A 68-residue minibinder against UPF0102 protein CL831_04130, variant by variant

The target was UPF0102 protein CL831_04130, from Bacteroidota.

Target sequence: MKMTSSETGRRGELFAEKYLQSIGFKIIDKNWRWRKCEIDIVAIHNGMVVFLEVKTRGSRAIDEGVVVKQGQRQRIVVAASAYLAMKVTGNIECRFDVVRVRMSKGGWRLDHIQDVFEGASI

Starting binder, the first parent sequence: MIDYDELVKEKLEEEGYTPLSDVRYVAYNGPVIQRVLVIDKDGNYYYAFTVFDEDDNVTIIDLQPYKV

The two are predicted to dock like this:
Amino acid sequence: MKMTSSETGRRGELFAEKYLQSIGFKIIDKNWRWRKCEIDIVAIHNGMVVFLEVKTRGSRAIDEGVVVKQGQRQRIVVAASAYLAMKVTGNIECRFDVVRVRMSKGGWRLDHIQDVFEGASI
Amino acid sequence: MIDYDELVKEKLEEEGYTPLSDVRYVAYNGPVIQRVLVIDKDGNYYYAFTVFDEDDNVTIIDLQPYKV
Repeated sequence: MKMTSSETGRRGELFAEKYLQSIGFKIIDKNWRWRKCEIDIVAIHNGMVVFLEVKTRGSRAIDEGVVVKQGQRQRIVVAASAYLAMKVTGNIECRFDVVRVRMSKGGWRLDHIQDVFEGASI
Repeated sequence: MIDYDELVKEKLEEEGYTPLSDVRYVAYNGPVIQRVLVIDKDGNYYYAFTVFDEDDNVTIIDLQPYKV
């Protein structure tokens, strides 16, 4: 049966979650919305809060990497700050990761890019 | 909702291996591979490695002996 792009996206998200759990991430929230921004996954890993975007769109075109545009970065940082203020208190370190998952003829492929907002402070 | 862990375990059991661990999803900026500790009928331990295709079929791509 032919897999739709919507169905591919859902399966990719499941693989991303399974991967994260396998490497010790404890997922504490999913699809958390703040204003015009959504944080796909919030997790705890090694005592740090990790905010993750999961890119699972079924495009077979070469994605030019996982660069987050400056405007989107600002919205994500604001959303993450709101999350910490509302759900987590204290001086806990955080970072932002991107997980890209796609199906190709050779099977599922995944790239995990850690700390894409290197040096950002919330 | 498809239980991918179950699909992996079912394939391993079909091939004569008893899963002893949870399914671990290993990715190395590349293919998503599942790793499972298994025992065969002769009592030999292996790490079994699998992949999924587009149709959710499981293929065992490697077996590496594991010493307990």

Everything reported here, structures and outcomes alike, was computed by a structure prediction model, and none of it has been tested at the bench.

1. The first variant carried one mutation, R24L, in the binder's first strand. R24L vs. the parent sequence: predicted stronger. The parent had no confidently modelled pose, so what R24 did at the interface can't be said. In the variant, L24 packed against S22, on a target helix. A plausible reason is that leucine can sit against a neighbor without the cost of burying arginine's charge. R24L was carried forward into the new parent.

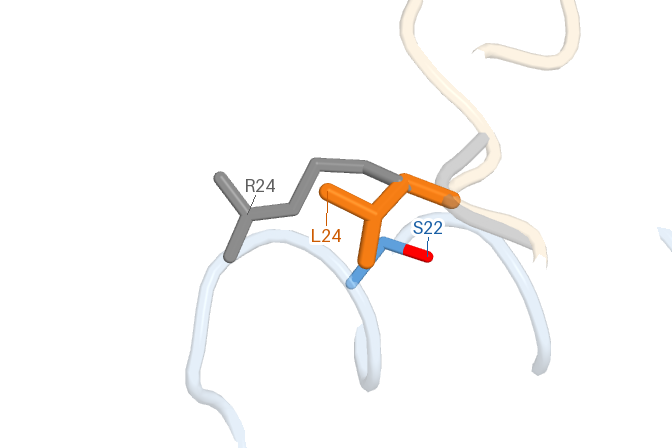
Close-up of R24L, with the old side chain in gray, the new one in orange and the target's S22 in blue. In every panel, a dashed line is a polar contact in that particular model; the text counts only contacts that most of the models share.

2. The second variant combined Y25F, in the first strand, with D56A, in the fourth. The Y25F, D56A mutant was expected to bind the target less avidly than the parent sequence. In the parent, Y25 packed on the target's F15 and K18 and its backbone hydrogen-bonded to S22, while D56 formed a salt bridge with R11. The variant gave no confident pose, so no new contacts can be described. Alanine cannot pair with R11's charge, which may have mattered, but the two mutations were not separated. The parent stayed.

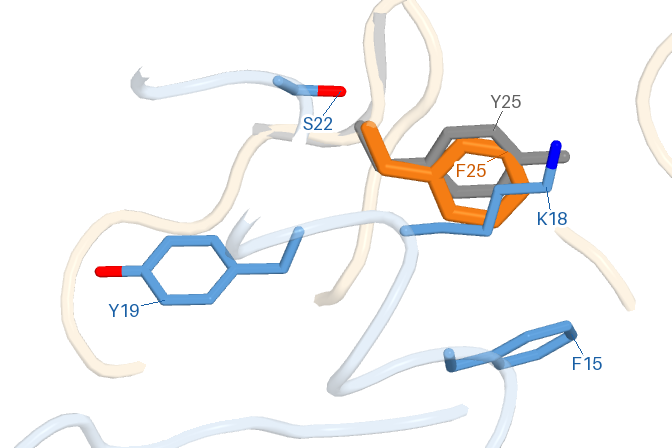
Close-up of Y25F, with the target's F15, K18, Y19 and S22 in blue.

3. Next came P31Y, in the second strand, together with F52Y, in the third. Next to the parent sequence, this variant was predicted to bind the target equally well. P31 had packed on the target's R109; Y31 also reached G106 and G107 and hydrogen-bonded to R109. Residue 52 packed on F15 before and after. Elsewhere, Y4 gained packing on L14, but A27 lost L110, V32 lost R109, and the N29 side chain lost its hydrogen bond to the backbone of H112. Those losses may have offset the gains. Neither mutation was kept.

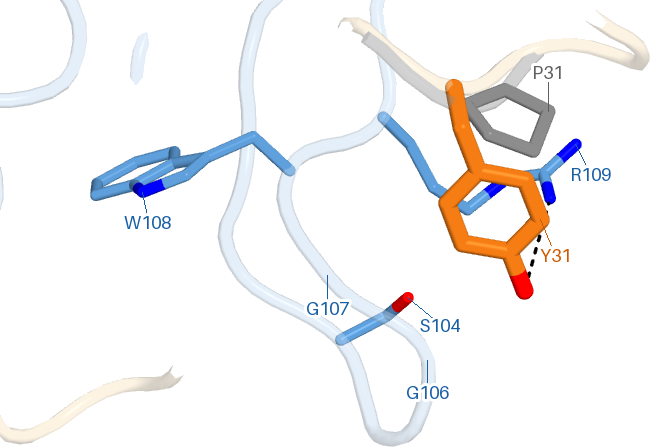
Close-up of P31Y, with the target's S104, G106, G107, W108 and R109 in blue.

4. The same position was then changed alone, to tryptophan. Variant P31W -> large predicted affinity gain. Where P31 had touched only R109, W31 packed on G106, G107 and R109. The backbone of N29 picked up a hydrogen bond to R109, while A27, V32 and the N29 side chain lost the same contacts as in the previous variant. Tryptophan's broad aromatic surface probably suits this patch of glycines and a long arginine side chain. Tyrosine had touched the same three residues without a gain, though with F52Y alongside, so contacts alone don't settle the difference. P31W joined R24L in the parent.

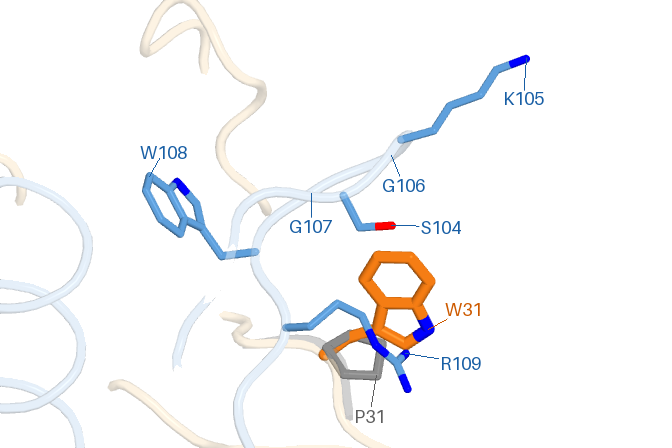
Close-up of P31W, with the target's S104, K105, G106, G107, W108 and R109 in blue.

5. It was the G30V variant whose binding to the target was assessed next, and that binding was predicted to be far weaker than that of the parent sequence. G30 sits in a loop, where its backbone hydrogen-bonded with the backbone of the target's L110. V30 kept that bond. V32 gained packing on R109 and the D55 side chain a hydrogen bond to the backbone of M1, but the N29 backbone lost its bond to R109. Valine is bulkier and less flexible than glycine, which may have strained the loop. The parent stayed.

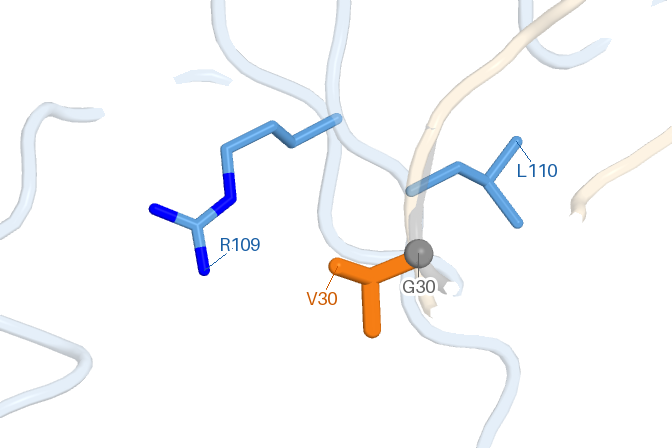
Close-up of G30V, with the target's R109 and L110 in blue.

6. Y4Q, in the first helix, was paired with L24I. Y4Q, L24I vs. the parent sequence: predicted far weaker. Y4 had packed on the target's F15; Q4 packed on R11, L14 and F15 and hydrogen-bonded to R11. I24 made only marginal contact with S22, where L24 had packed. V32 gained F15 and the E54 side chain gained a bond to the backbone of G106, but E54 lost its packing on M103 and its backbone bond to R11. Glutamine's polar group may fit poorly beside L14 and F15, though the pair can't be untangled. Neither mutation was kept.

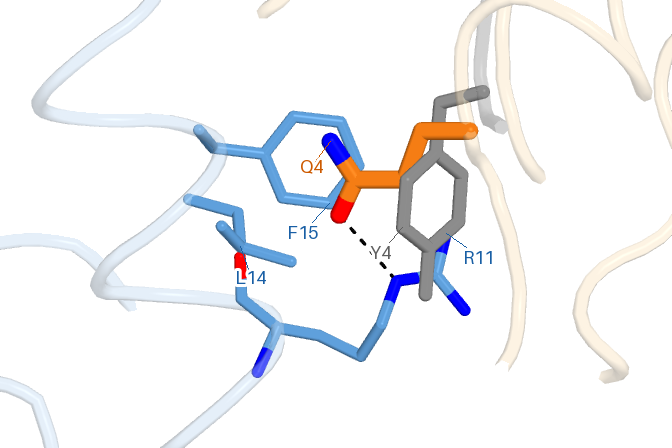
Close-up of Y4Q, with the target's R11, L14 and F15 in blue.

7. Position 24 was then changed by itself, to asparagine. The L24N mutant was expected to bind the target less avidly than the parent sequence. L24 had packed on S22; N24 only grazed it, and no other contact changed. Asparagine is shorter than leucine and polar, so it probably gave up nonpolar packing without finding a polar partner in return. L24 was retained.

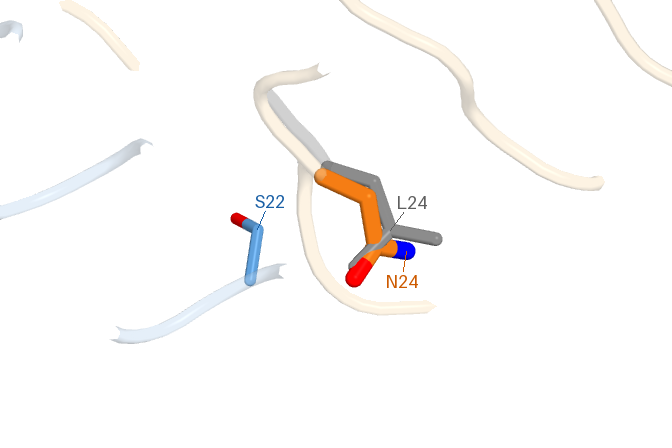
Close-up of L24N, with the target's S22 in blue.

8. E54S changed a loop residue. Next to the parent sequence, this variant was predicted to bind the target equally well. E54 had packed on the target's M103, with its backbone hydrogen-bonded to R11, and S54 did both as well. Since one contact belongs to the backbone and M103 carries no charge, glutamate's carboxylate was probably contributing little here. The mutation was not carried forward.

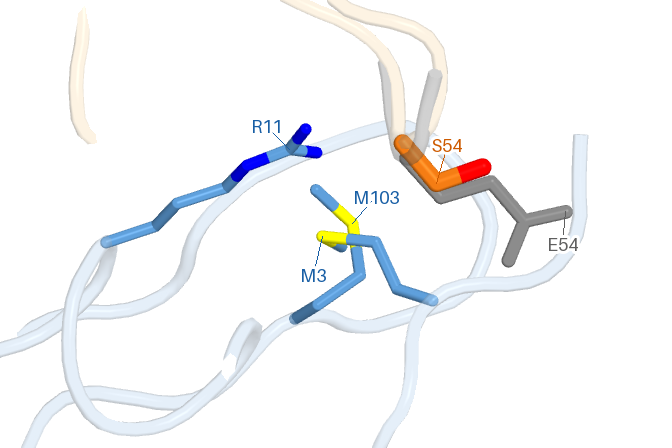
Close-up of E54S, with the target's M3, R11 and M103 in blue.

9. Y4F was tried with Q34E, in the second strand. Variant Y4F, Q34E -> predicted affinity loss. Y4 had packed on F15 alone; F4 packed on R11, L14 and F15. Q34 had no lasting contact with the target, and E34 made only a slight one with F15. V32 gained F15, while the E54 backbone lost its bond to R11. More packing at position 4 did not bring a better prediction, and the contacts don't show which mutation was responsible. The parent stayed.

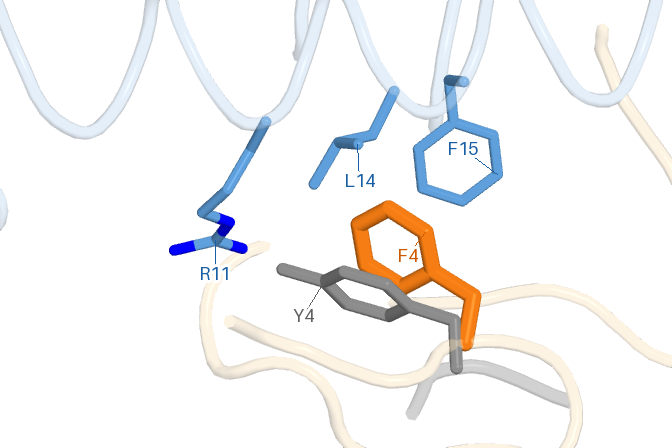
Close-up of Y4F, with the target's R11, L14 and F15 in blue.

10. It was the A27G variant whose binding was assessed next, and that binding was predicted to be far weaker than that of the parent sequence. A27, in the first strand, had packed on the target's Y19; G27 scarcely touched it. Two backbone hydrogen bonds also vanished, N29 to R109 and E54 to R11. Glycine has no side chain to pack and is more flexible, which may have loosened the strand. A27 was retained.

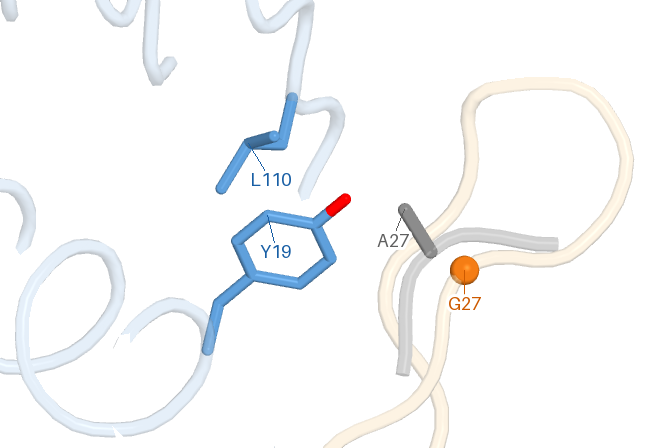
Close-up of A27G, with the target's Y19 and L110 in blue.

11. This variant joined N29D, in a loop, to W31P, which restored the starting residue at position 31. N29D, W31P vs. the parent sequence: predicted far weaker. The N29 backbone had bonded to R109; D29 instead packed on the target's D111, placing two negative charges close together. W31 had covered G106, G107 and R109, and P31 kept only R109. A27 gained L110 and V32 gained R109. Charge repulsion and the lost aromatic surface are both plausible causes, and the variant doesn't separate them. Neither mutation was kept.

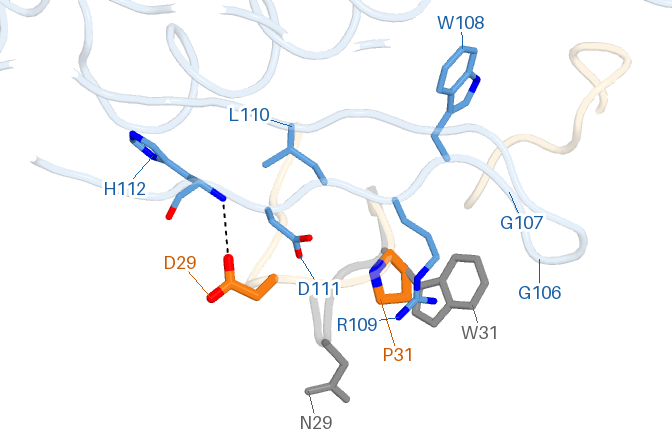
Close-up of N29D and W31P, with the target's G106, G107, W108, R109, L110, D111 and H112 in blue.

12. Y4W and D5T altered neighboring residues in the first helix. The Y4W, D5T mutant was expected to bind the target far less avidly than the parent sequence. W4 packed on R11, L14 and F15, where Y4 had packed on F15 only, and V32 gained F15. D5 had formed a salt bridge with the target's K18, and T5 made only passing contact with it. Threonine is uncharged and can't replace that salt bridge, a likely part of the loss, though Y4W may have contributed. The parent stayed.

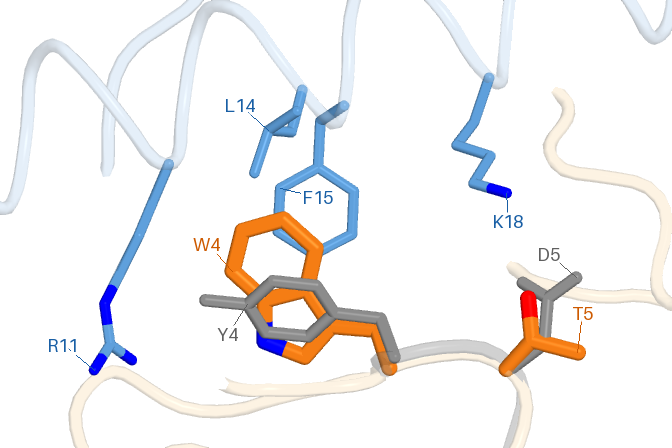
Close-up of Y4W and D5T, with the target's R11, L14, F15 and K18 in blue.

13. D5Y tested position 5 alone. Next to the parent sequence, this variant was predicted to bind the target far worse. The salt bridge between D5 and K18 disappeared, and Y5 found no lasting contact with the target. Tyrosine is neutral here, so K18 probably lost its charge partner with nothing in exchange. D5 was retained.

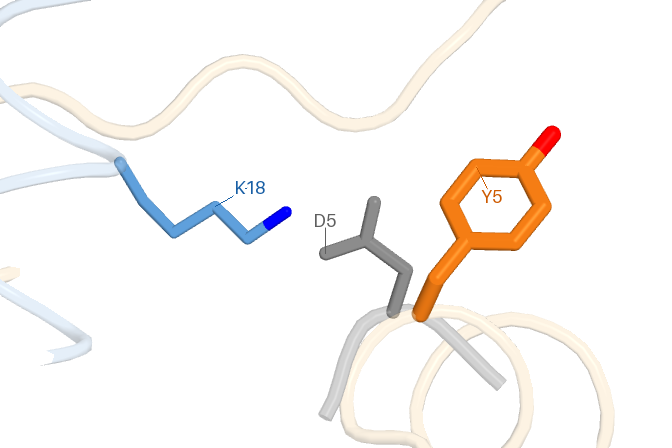
Close-up of D5Y, with the target's K18 in blue.

14. L24A and A27M changed two residues of the first strand. Variant L24A, A27M -> predicted affinity loss. L24 had packed on S22, and A24 hardly reached it. A27 had packed on Y19; M27 held Y19 and added L110, and W31 gained S104. Alanine's small side chain probably left the space near S22 poorly filled, but whether methionine helped or hurt can't be read from the pair. The parent stayed.

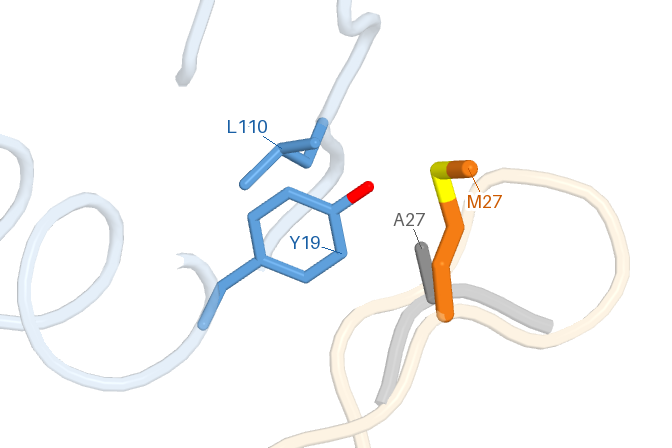
Close-up of A27M, with the target's Y19 and L110 in blue.

15. Y4Q returned, this time with D53S, in the third strand. It was this variant whose binding was assessed, and that binding was predicted to be weaker than that of the parent sequence. Q4 hydrogen-bonded to R11 and packed on R11 and F15, where Y4 had packed on F15. Residue 53 made only slight contacts, with R11 and M103 before and with M103 and W108 after. V32 gained F15, and the E54 backbone lost R11. The hydrogen bond at position 4 evidently didn't compensate for whatever was lost, and the cause stays open. Neither mutation was kept.

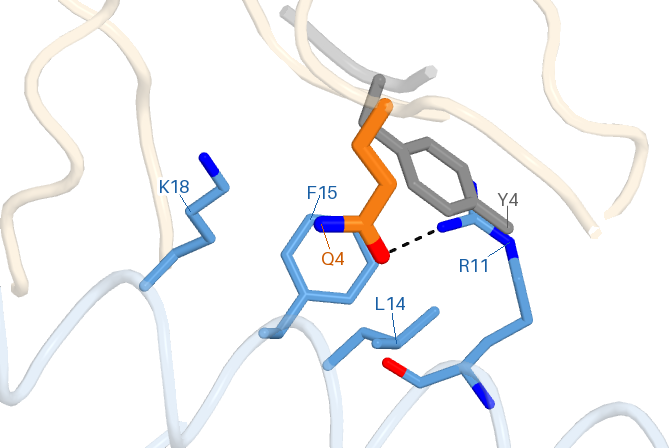
Close-up of Y4Q, with the target's R11, L14, F15 and K18 in blue.

16. Y4L was combined with V26E, in the first strand. Y4L, V26E vs. the parent sequence: predicted stronger. L4 packed on R11, L14 and F15, where Y4 had packed on F15 only. Residue 26 had no lasting target contact in either form. I2 gained R11 and V32 gained F15, while the E54 backbone lost R11. Leucine may suit this largely nonpolar spot, but phenylalanine and tryptophan made the same three contacts in losing pairs, so contacts don't explain the result, and V26E's share is unknown. Both mutations were carried forward.

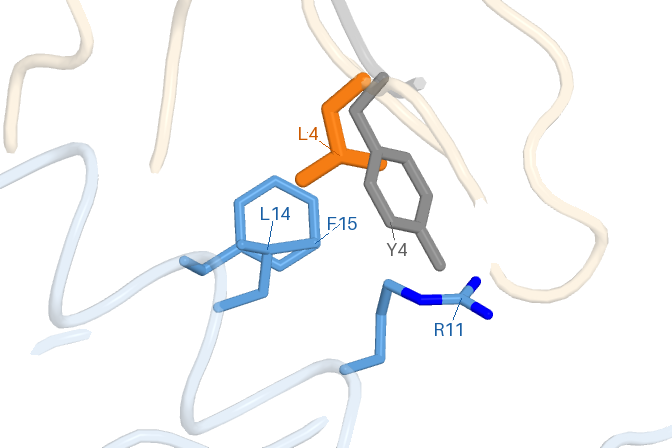
Close-up of Y4L, with the target's R11, L14 and F15 in blue.

17. D5M revisited position 5 in the new parent. The D5M mutant was expected to bind the target far less avidly than the parent sequence. D5's salt bridge with K18 was lost, M5 made no lasting contact, and I2 lost its packing on R11. As with tyrosine, the likely reason is that a neutral side chain left K18 without its charge partner. D5 was retained.

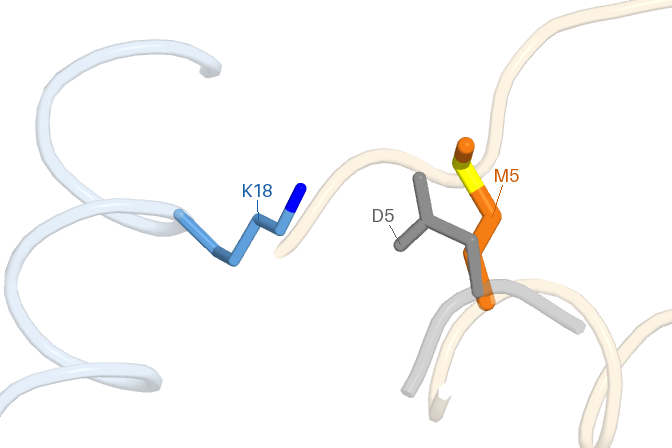
Close-up of D5M, with the target's K18 in blue.

18. The last variant was E54N. Next to the parent sequence, it was predicted to bind the target equally well. E54 had packed on M103; N54 did too, and its side chain added a hydrogen bond to the backbone of S104. W31 also gained packing on S104. These additions brought no predicted benefit, and the contacts don't say why. The mutation was not carried forward.

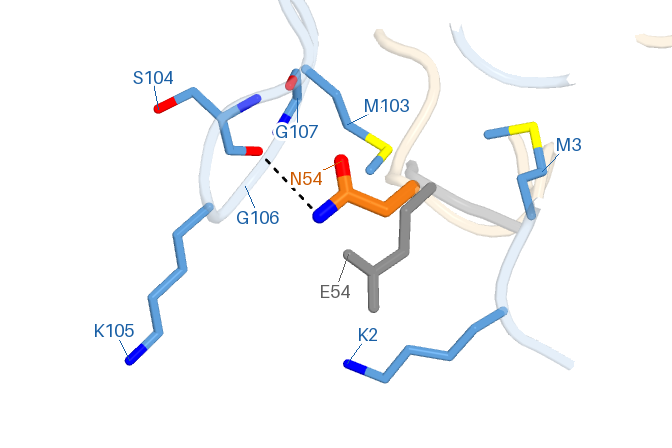
Close-up of E54N, with the target's K2, M3, M103, S104, K105, G106 and G107 in blue.

The best design overall was therefore the parent left by the sixteenth variant, carrying R24L, P31W, Y4L and V26E. It was predicted to bind far better than the starting binder, with a confidently modelled interface.

Final binder sequence: MIDLDELVKEKLEEEGYTPLSDVLYEAYNGWVIQRVLVIDKDGNYYYAFTVFDEDDNVTIIDLQPYKV

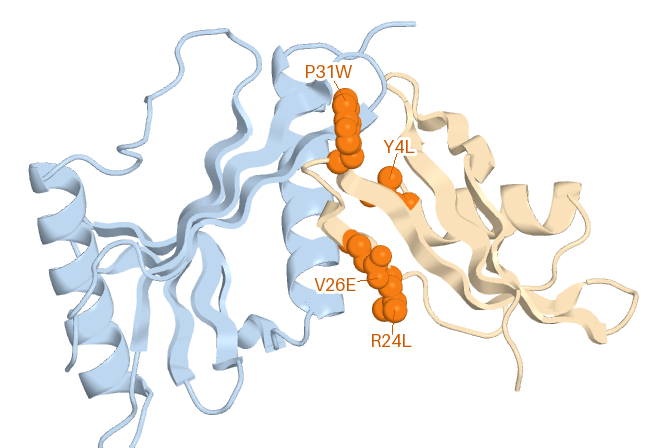
The whole final complex, with the target in pale blue, the binder in pale orange and the side chains that differ from the start as orange spheres.

What, then, does this target seem to want from a binder? The predictions favor an acid at position 5, facing the target's K18: both single replacements, tyrosine and methionine, were predicted far worse. They favor leucine at 24, beside S22, since asparagine alone lost ground, as did isoleucine and alanine in pairs.

At 31, they favor a broad aromatic side chain over G107 and R109. Tryptophan clearly beat proline, while tyrosine, tested only with F52Y, showed no gain. At 27, alanine is favored against Y19; glycine was far worse, and methionine remains unresolved. Glycine is favored at 30, where valine was costly.

Position 4 lies against R11, L14 and F15. Leucine is favored there, but only as tested with V26E; glutamine, phenylalanine and tryptophan all lost in company with other changes. Y25 and D56, which meet F15, K18 and R11, are best left alone until each is tested separately. Position 54 looks tolerant, as serine and asparagine both held level.

As for what to avoid, the predictions speak most clearly against removing the negative charge opposite K18, putting a polar side chain at 24, or altering the small residues at 27 and 30 without good reason. An acid at 29, close to the target's D111, also looks risky, though it was tried only alongside the loss of W31. And added contacts alone are a poor guide: several variants gained them and were still predicted to bind worse.